User: An arginine on a strand of my target, a glyoxalase/bleomycin resistance/dioxygenase family protein from Myxococcia, faces the loops of an antibody Fv.

Target sequence: MTTGRVATLTFTKLVVDDLDAMCDYYCAVFGLHPGTRERFDDGVGGEPIEEVALVAKPEDLFGSISLMKFESRPPPRPDEVILGFTTPDLPALLDRVRRFGGAPLGKVKDIPLHGIRVAFARDPEGHLCELVELQA

Starting design: VH: QVQLQQPGAELVKPGASVKLSCKASGYDITGFPMNWVKQRPGQGLEWIGNIEALFDDTHYNEKFKNKATLTVDTSSSTAYMQLSSLTSDDSAVYYCANATIVRNYWGQGTLVTVSA VL: DIVMTQAAPSVPVTPGESVSISCRSSKSLSIDDDDDALYWFLQRPGQSPQLLIYRASKRFSGVPDRFSGSGSGTAFTLRISRVEAEDVGVYYCLQGQDEDKTFGAGTKLELK

Predicted structure:
């Protein structure tokens, strides 16, 4: 009998238009580190792509998020997927979002039943992010 | 092809109000905050504020929060700025802009002339 | 409120020369040790402003590499190597450190 899952969610790719500026943004705001930047001529459905994995520590081989650019077509409209990040200090993270070229959105919501605070932000290309602070 | 379309000019009287429009085409107006910038003739740029339409979130420069009111009509893809209690100091070009580190979209500006 | 000072209101230049435009802020624009919330814009005659530099030193996409930004903290410089006729216009710095963004007064680049 199987005791595990049929599959495991291991990584997410965010499709972007400006790979350099968006890589810089995510690394600066969320403290991520870029891995090797790679280009594949026959990447997705035969279309050329360029991508970079973002890792939590510089020595990591795998990240939970990668940035990917299609060379021959624009990225899809934002908000099809919303990336979630946790932080020990939500006001400080929102400040980093703004200072590095993103946009905090609305107000911080307290959700006392779950012991969290939540806010939203847009990255420079308009992708929506949900930012969560866990209360002790 | 992204465009921010603004009317070229508005002639208004002192003490009145004017509502300036900025129609977005070629991109989603809810995708990032719309900024507004003032430039008096022969002078520099002043940031007025911005509005994010999805969350109805506005932020104003302290100098303008009793002068300007920002709104967005998402159904028409149009941002608006209303200027109230107009004086000659309000005579200027007003730009709307969706300018980020990856996007440099500016309207061509509306020249507001306040004159008796 | 952060005051942005561009000490030179204009700079005359001959095509082919290199020039530097200065901008100072009344408070530090440092985000982290090596990142600053400073932008440079160019407004050519009769046109809307356009972004040239963000985070003090990063070129906006499509901006020629003869434009470079440097500086940190409270003092910043835009350098234009081998000035061309199309570089004529007014250059503005902008701080994004505060929610209340402020521009410098501008520095006009003029042909001699």
């Amino acid at each position: 009998m199987t005791t595990g899952r049929v599959a495991t969610l291991t990584f997410t790719k965010l499709v972007v238009d400006d790979l350099d500026a968006m890589c810089d943004y995510y690394c600066a705001v969320f403290g991520l580190h870029p891995g090797t930047r790679e280009r594949f001529d026959d990447g997705v459905g035969g279309e050329p792509i360029e991508e970079v994995a973002l890792v939590a520590k510089p020595e990591d081989l795998f990240g939970s998020i990668s940035l990917m650019k299609f060379e021959s077509r624009p990225p899809p409209r934002p908000d099809e997927v919303i990336l979630g990040f946790t932080t020990p200090d939500l006001p400080a993270l929102l400040d980093r979002v703004r200072r590095f070229g993103g946009a905090p959105l609305g107000k911080v919501k307290d959700i006392p039943l779950h012991g969290i605070r939540v806010a939203f932000a847009r990255d420079p290309e308009g992708h929506l992010c949900e930012l969560v602070e866990l209360q002790a | 092809q992204v465009q921010l379309q603004q009317p070229g000019a508005e002639l208004v009287k002192p003490g009145a109000s004017v509502k300036l429009s900025c129609k977005a085409s070629g991109y989603d107006i809810t995708g990032f905050p719309m900024n507004w910038v003032k430039q008096r003739p022969g002078q520099g740029l002043e940031w007025i504020g911005n509005i994010e339409a999805l969350f109805d979130d506005t932020h104003y420069n302290e100098k303008f929060k009793n002068k300007a009111t920002l709104t967005v009509d998402t159904s028409s893809s149009t941002a608006y700025m209303q200027l109230s209690s107009l004086t000659s100091d309000d005579s200027a070009v007003y730009y709307c802009a969706n300018a980020t580190i990856v996007r440099n979209y500016w309207g061509q500006g509306t020249l507001v002339t306040v004159s008796a | 409120d952060i005051v942005m000072t561009q000490a030179a209101p204009s700079v005359p230049v001959t095509p082919g020369e290199s020039v530097s435009i200065s901008c100072r802020s009344s408070k530090s624009l440092s985000i982290d040790d090596d990142d600053d919330a400073l932008y440079w814009f160019l407004q050519r005659p009769g046109q809307s402003p356009q972004l040239l530099i963000y985070r003090a030193s990063k070129r906006f996409s499509g901006v020629p590499d003869r434009f470079s930004g440097s500086g940190s903290g409270t003092a910043f410089t835009l350098r234009i190597s081998r000035v061309e006729a199309e570089d004529v216009g007014v250059y503005y710095c902008l701080q994004g450190q505060d929610e209340d963004k402020t521009f410098g007064a501008g520095t006009k680049l003029e042909l001699k």

How does the antibody sit around that arginine?

Expert: That is Arg122, and the heavy chain (HC) covers it along with the nearby loops carrying Ala103, Leu105 and Pro124. The light chain (LC) lies against a helix bearing Arg96, Arg98, Arg99 and Phe100. Antibody residues are marked HC or LC, unmarked ones are the target's, and numbering is sequential along each chain. Structures and outcomes alike come from a model's prediction of the interface, with no lab measurement.

User: What does LC D34G, in CDR-L1, do?

Expert: It scores far below the starting design, which remains the template. LC Asp34 has no consistent contact with the target, yet the glycine variant cannot be placed with confidence. The contacts do not explain this result.

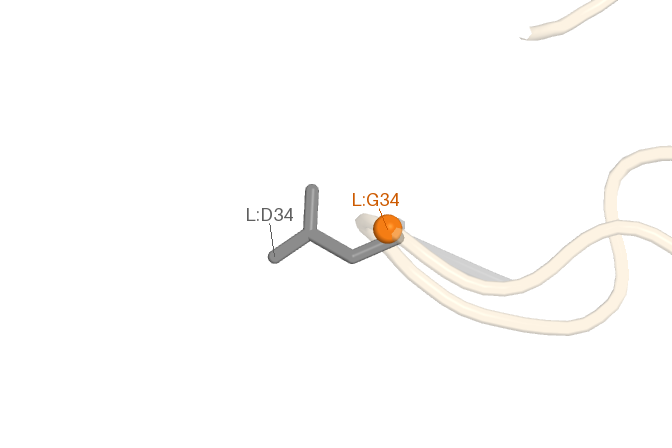
LC D34G is shown with the old side chain gray and the new residue orange, while target residues, blue in close-ups, are too distant to be drawn. Each close-up shows one of several predicted models, with close polar atoms joined by dashes; the text goes by what most predictions agree on, which may be fewer bonds.

User: And HC G31A, in CDR-H1?

Expert: This mutation is predicted to be very damaging. The backbone of HC Gly31 hydrogen-bonds to Arg122, and with alanine there is no reliable pose. Glycine permits backbone angles that other residues disfavor, so even a methyl group may distort or crowd this part of the loop.

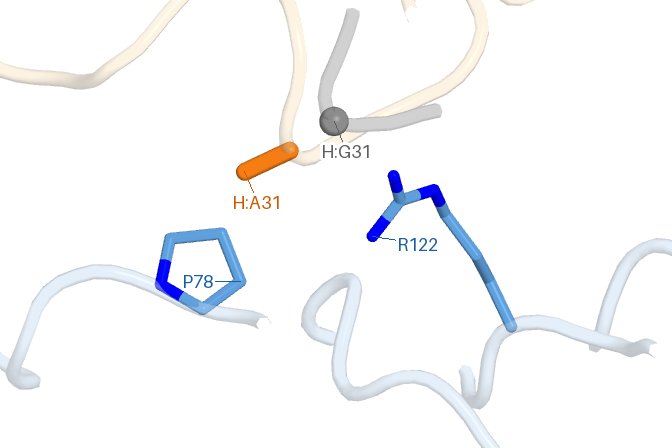
HC G31A is shown with target Pro78 and Arg122.

User: What about its neighbor, with HC F32H?

Expert: That variant is much less likely to bind, by the model. HC Phe32 rests against Gly102, Ala103 and Pro124, whereas histidine keeps only Pro124. These small residues offer a largely nonpolar surface, which probably suits a phenyl ring better than a smaller, more polar imidazole.

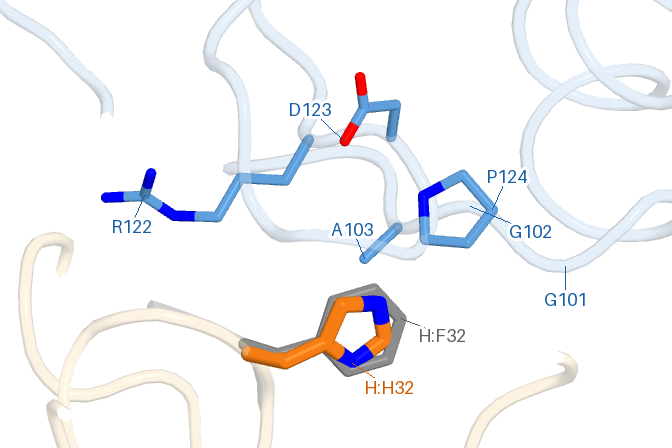
HC F32H is shown with target residues including Gly102, Ala103 and Pro124.

User: How do HC G31A, HC L54G and LC I31Y fare together?

Expert: They are expected to reduce affinity sharply. In the template, HC Gly31 bonds to Arg122, HC Leu54 in CDR-H2 grazes that arginine, and LC Ile31 in CDR-L1 leans on Arg99 and Phe100. The variant has no dependable pose. HC G31A is damaging alone and could account for the loss, so the other mutations cannot be judged.

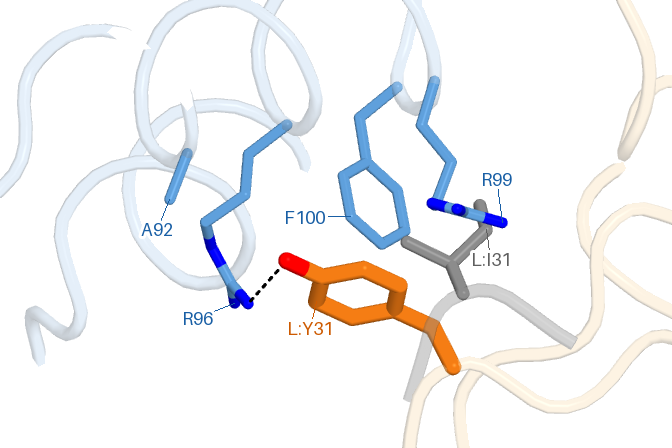
LC I31Y is shown with target Ala92, Arg96, Arg99 and Phe100.

User: What happens with LC Q97W, in CDR-L3?

Expert: It scores above the starting design and becomes the template. Like the glutamine, LC Trp97 hydrogen-bonds through its backbone to Arg98 and Arg99 and lies against Arg99. Nearby, LC Ala37 gains contact with Arg99, while LC Gly96 and LC Asp98 lose their backbone bonds to Arg98. An indole offers a broad face to an arginine, so better packing around Arg99 may outweigh the lost bonds.

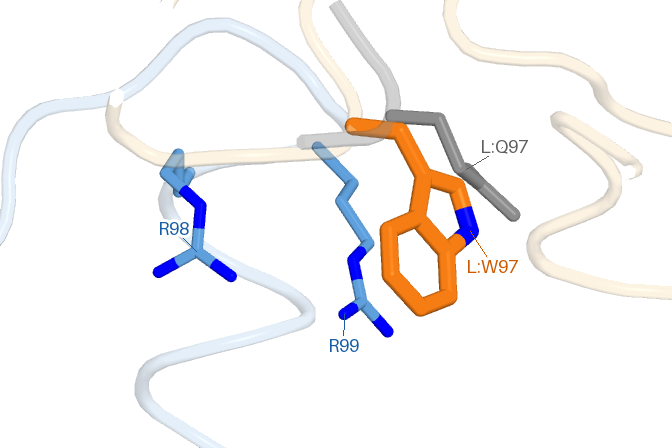
LC Q97W is shown with target Arg98 and Arg99.

User: What does HC F32H do on this template?

Expert: It is again predicted to be very damaging. Here HC Phe32 contacts Arg122 as well as Gly102, Ala103 and Pro124, and histidine retains just a glancing touch on Arg122. Losing packing in both backgrounds supports the idea that this patch prefers the nonpolar ring.

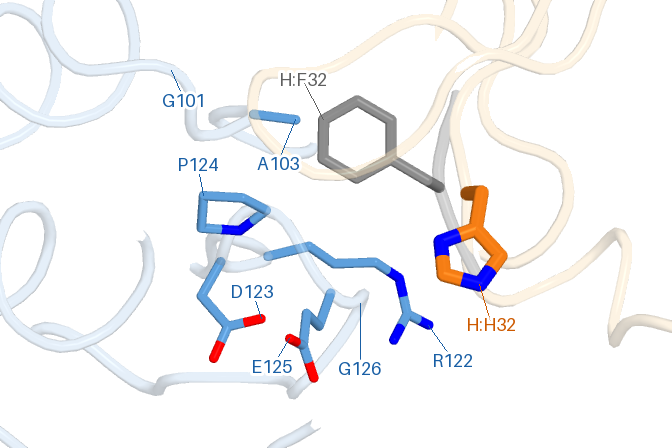
HC F32H is shown with target residues including Ala103, Arg122 and Pro124.

User: How about HC D28R and HC F32Y with LC S61N?

Expert: The variant scores far below the template and cannot be placed reliably. Beforehand, HC Asp28 only brushes Arg77, and LC Ser61 in CDR-L2 does the same to Asp18. An arginine might be repelled by Arg77, and tyrosine adds a hydroxyl where HC Phe32 is closely packed, but no mutation is isolated here.

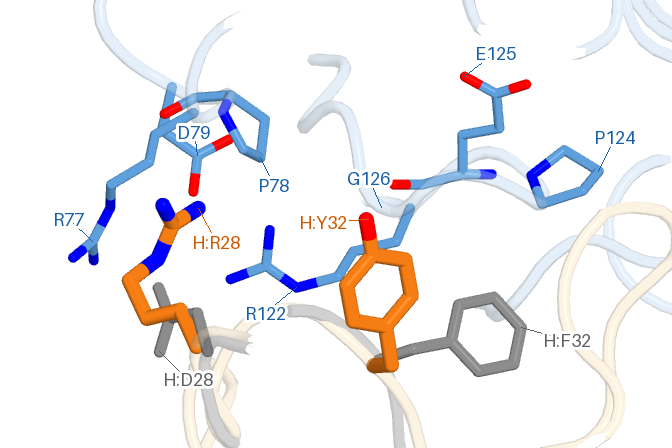
HC F32Y and HC D28R are laid onto the template's pose, near target Arg77, Asp79, Arg122 and Pro124.

User: What is the effect of HC R103W, in CDR-H3?

Expert: It is expected to reduce affinity greatly. HC Arg103 lies along Glu125 and hydrogen-bonds to its backbone, while the tryptophan variant yields no trustworthy pose. A flexible, positive side chain plausibly suits this acidic loop better than a bulky, rigid ring.

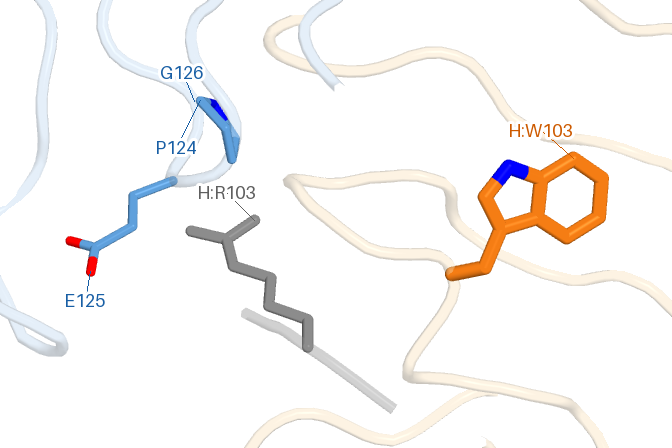
HC R103W is overlaid on the template's pose beside target Pro124, Glu125 and Gly126.

User: And HC I29F, HC F32H and HC T100N in one variant?

Expert: By the model, it is much less likely to bind. HC position 29 makes no lasting contact with either side chain. HC His32 gives up the phenylalanine's packing and merely skims Glu125 and Gly126, and HC Thr30 loses its backbone bond to Arg122. In CDR-H3, HC Asn100 keeps the threonine's hydrogen bond to the Pro124 backbone and adds packing on that proline. The histidine is the likeliest cause, since it is damaging by itself.

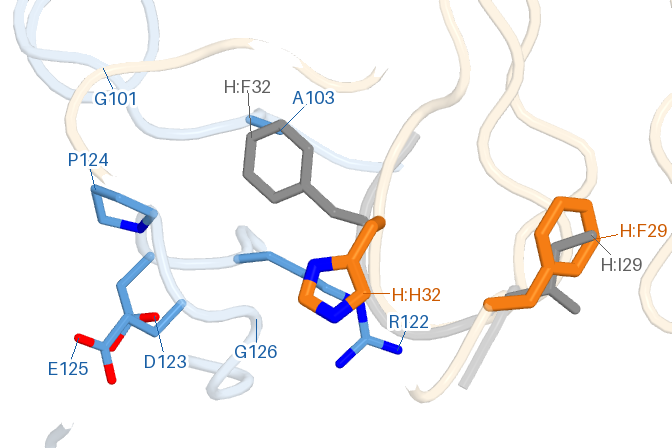
HC F32H and HC I29F are shown with target residues including Arg122, Pro124, Glu125 and Gly126.

User: What does LC D32E do in CDR-L1?

Expert: It is predicted to be tolerated, scoring about level with the template, and is not carried forward. Either acid forms a salt bridge with Arg96. The longer glutamate also reaches Phe100 without evident gain, which suggests that the charge pairing allows some latitude in length.

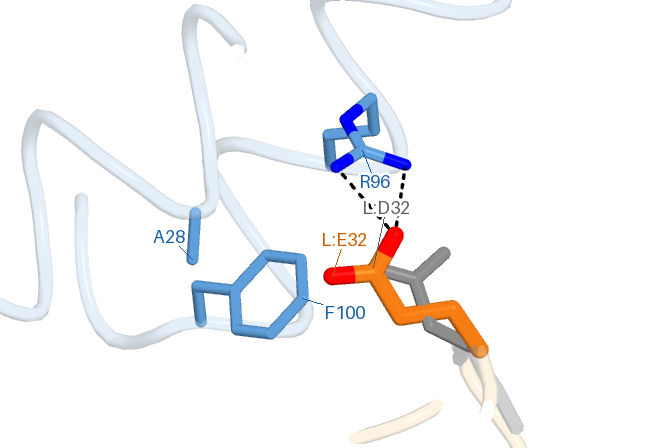
LC D32E is shown with target Ala28, Arg96 and Phe100.

User: How does HC T30S with HC F32L and LC Y54L compare?

Expert: It scores far below the template, and its placement is uncertain. The mutations affect HC Thr30, whose backbone bonds to Arg122, the packed ring of HC Phe32, and framework residue LC Tyr54, which hardly reaches Ala21. Leucine is nonpolar but may miss the flat face of phenylalanine, though the blame cannot be divided.

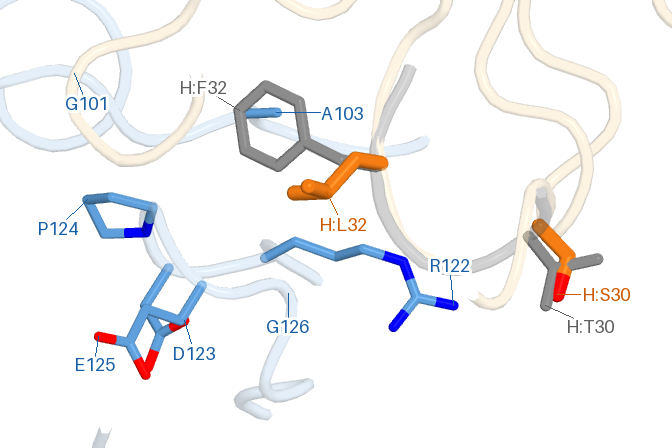
HC F32L and HC T30S are laid onto the template's pose, near target Ala103, Arg122 and Pro124.

User: What about LC R55Y, in CDR-L2?

Expert: The prediction is that it is severely damaging. LC Arg55 sits against Phe100, and with tyrosine the model settles on no clear pose. Arginine can lay its positive charge over an aromatic ring, and Asp24 is nearby, so a neutral tyrosine may forfeit both attractions.

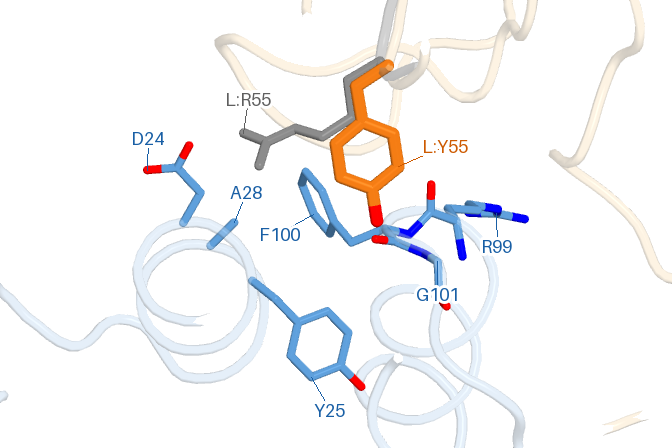
LC R55Y is overlaid on the template's pose, near target Asp24, Tyr25 and Phe100.

User: And HC I101K, LC R55T and LC D98S together?

Expert: A large reduction in affinity is expected, and no reliable pose emerges. In the template, HC Ile101 presses on Pro124, LC Arg55 meets Phe100, and LC Asp98 only grazes Arg98. Lysine brings charge to a nonpolar contact and threonine may be too short to reach Phe100, but their separate effects are unknown.

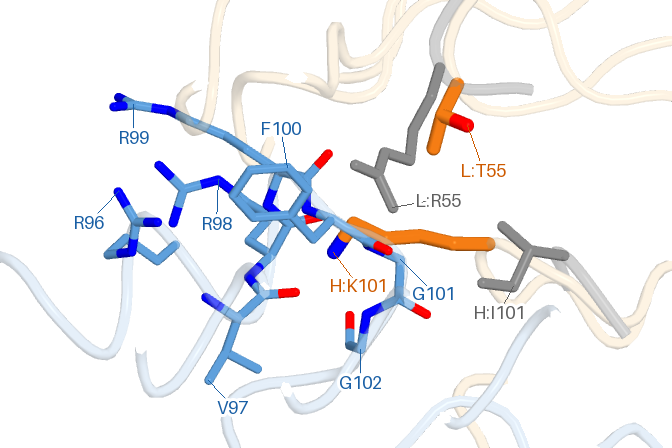
HC I101K and LC R55T are laid onto the template's pose, with target residues Arg96 through Gly102.

User: What happens with HC E52D, HC T100N and LC D34G?

Expert: This combination is predicted to be advantageous and becomes the template. In CDR-H2, HC Asp52 stays against Leu105 but loses the glutamate's salt bridge with Arg122. HC Asn100 preserves the bond to the Pro124 backbone and adds packing there, while LC Gly34, like the aspartate, has no steady partner. Elsewhere, HC Pro33 gains Leu105 and HC Phe32 no longer packs against Arg122.

A closer fit on Leu105 and Pro124 may compensate for the salt bridge, but no single mutation earns the credit. LC D34G is very damaging alone in the starting design, so its effect appears to depend on the surrounding sequence.

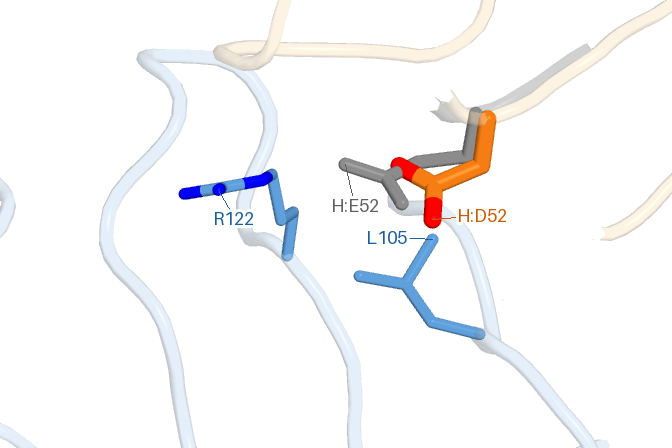
HC E52D is shown with target Leu105 and Arg122.

User: Which design is best overall?

Expert: The one carrying LC Q97W, HC E52D, HC T100N and LC D34G. It scores far above the starting design and its interface is confidently predicted, although whether it really binds is unknown.

Final design: VH: QVQLQQPGAELVKPGASVKLSCKASGYDITGFPMNWVKQRPGQGLEWIGNIDALFDDTHYNEKFKNKATLTVDTSSSTAYMQLSSLTSDDSAVYYCANANIVRNYWGQGTLVTVSA VL: DIVMTQAAPSVPVTPGESVSISCRSSKSLSIDDGDDALYWFLQRPGQSPQLLIYRASKRFSGVPDRFSGSGSGTAFTLRISRVEAEDVGVYYCLQGWDEDKTFGAGTKLELK

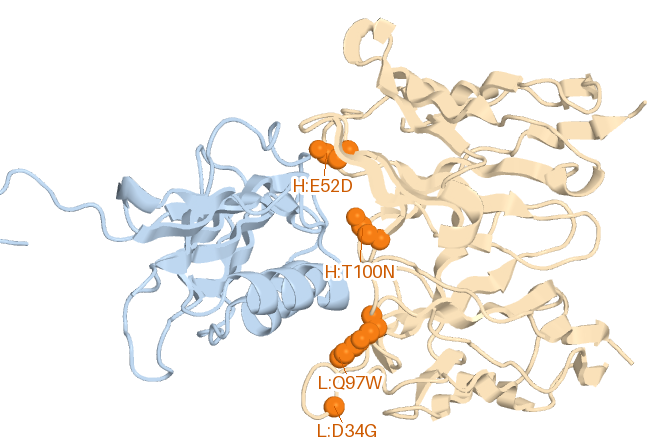
The final complex is shown with the target pale blue, the binder pale orange and side chains that differ from the start as orange spheres.

User: What does this target want from a binder?

Expert: The predictions favor nonpolar cover for its loops: HC Phe32 on Gly102, Ala103 and Pro124, HC Pro33 and HC Phe55 on Leu105, and HC Ile101 and HC Val102 on Pro124. Hydrogen bonds run from the backbone of HC Thr30 and HC Gly31 to Arg122, and from HC Asn100 to the Pro124 backbone. A salt bridge to Arg122 appears dispensable.

Along the helix, they favor tryptophan at LC 97 against Arg99, arginine at LC 55 against Phe100, and either acid at LC 32 opposite Arg96.

They disfavor histidine at HC 32, alanine at HC 31, tyrosine at LC 55 and tryptophan at HC 103, even though HC Arg103 is not among the final design's contacts. Every variant that replaces HC Phe32 scores far lower, so the predictions favor keeping that ring and the glycine beside it.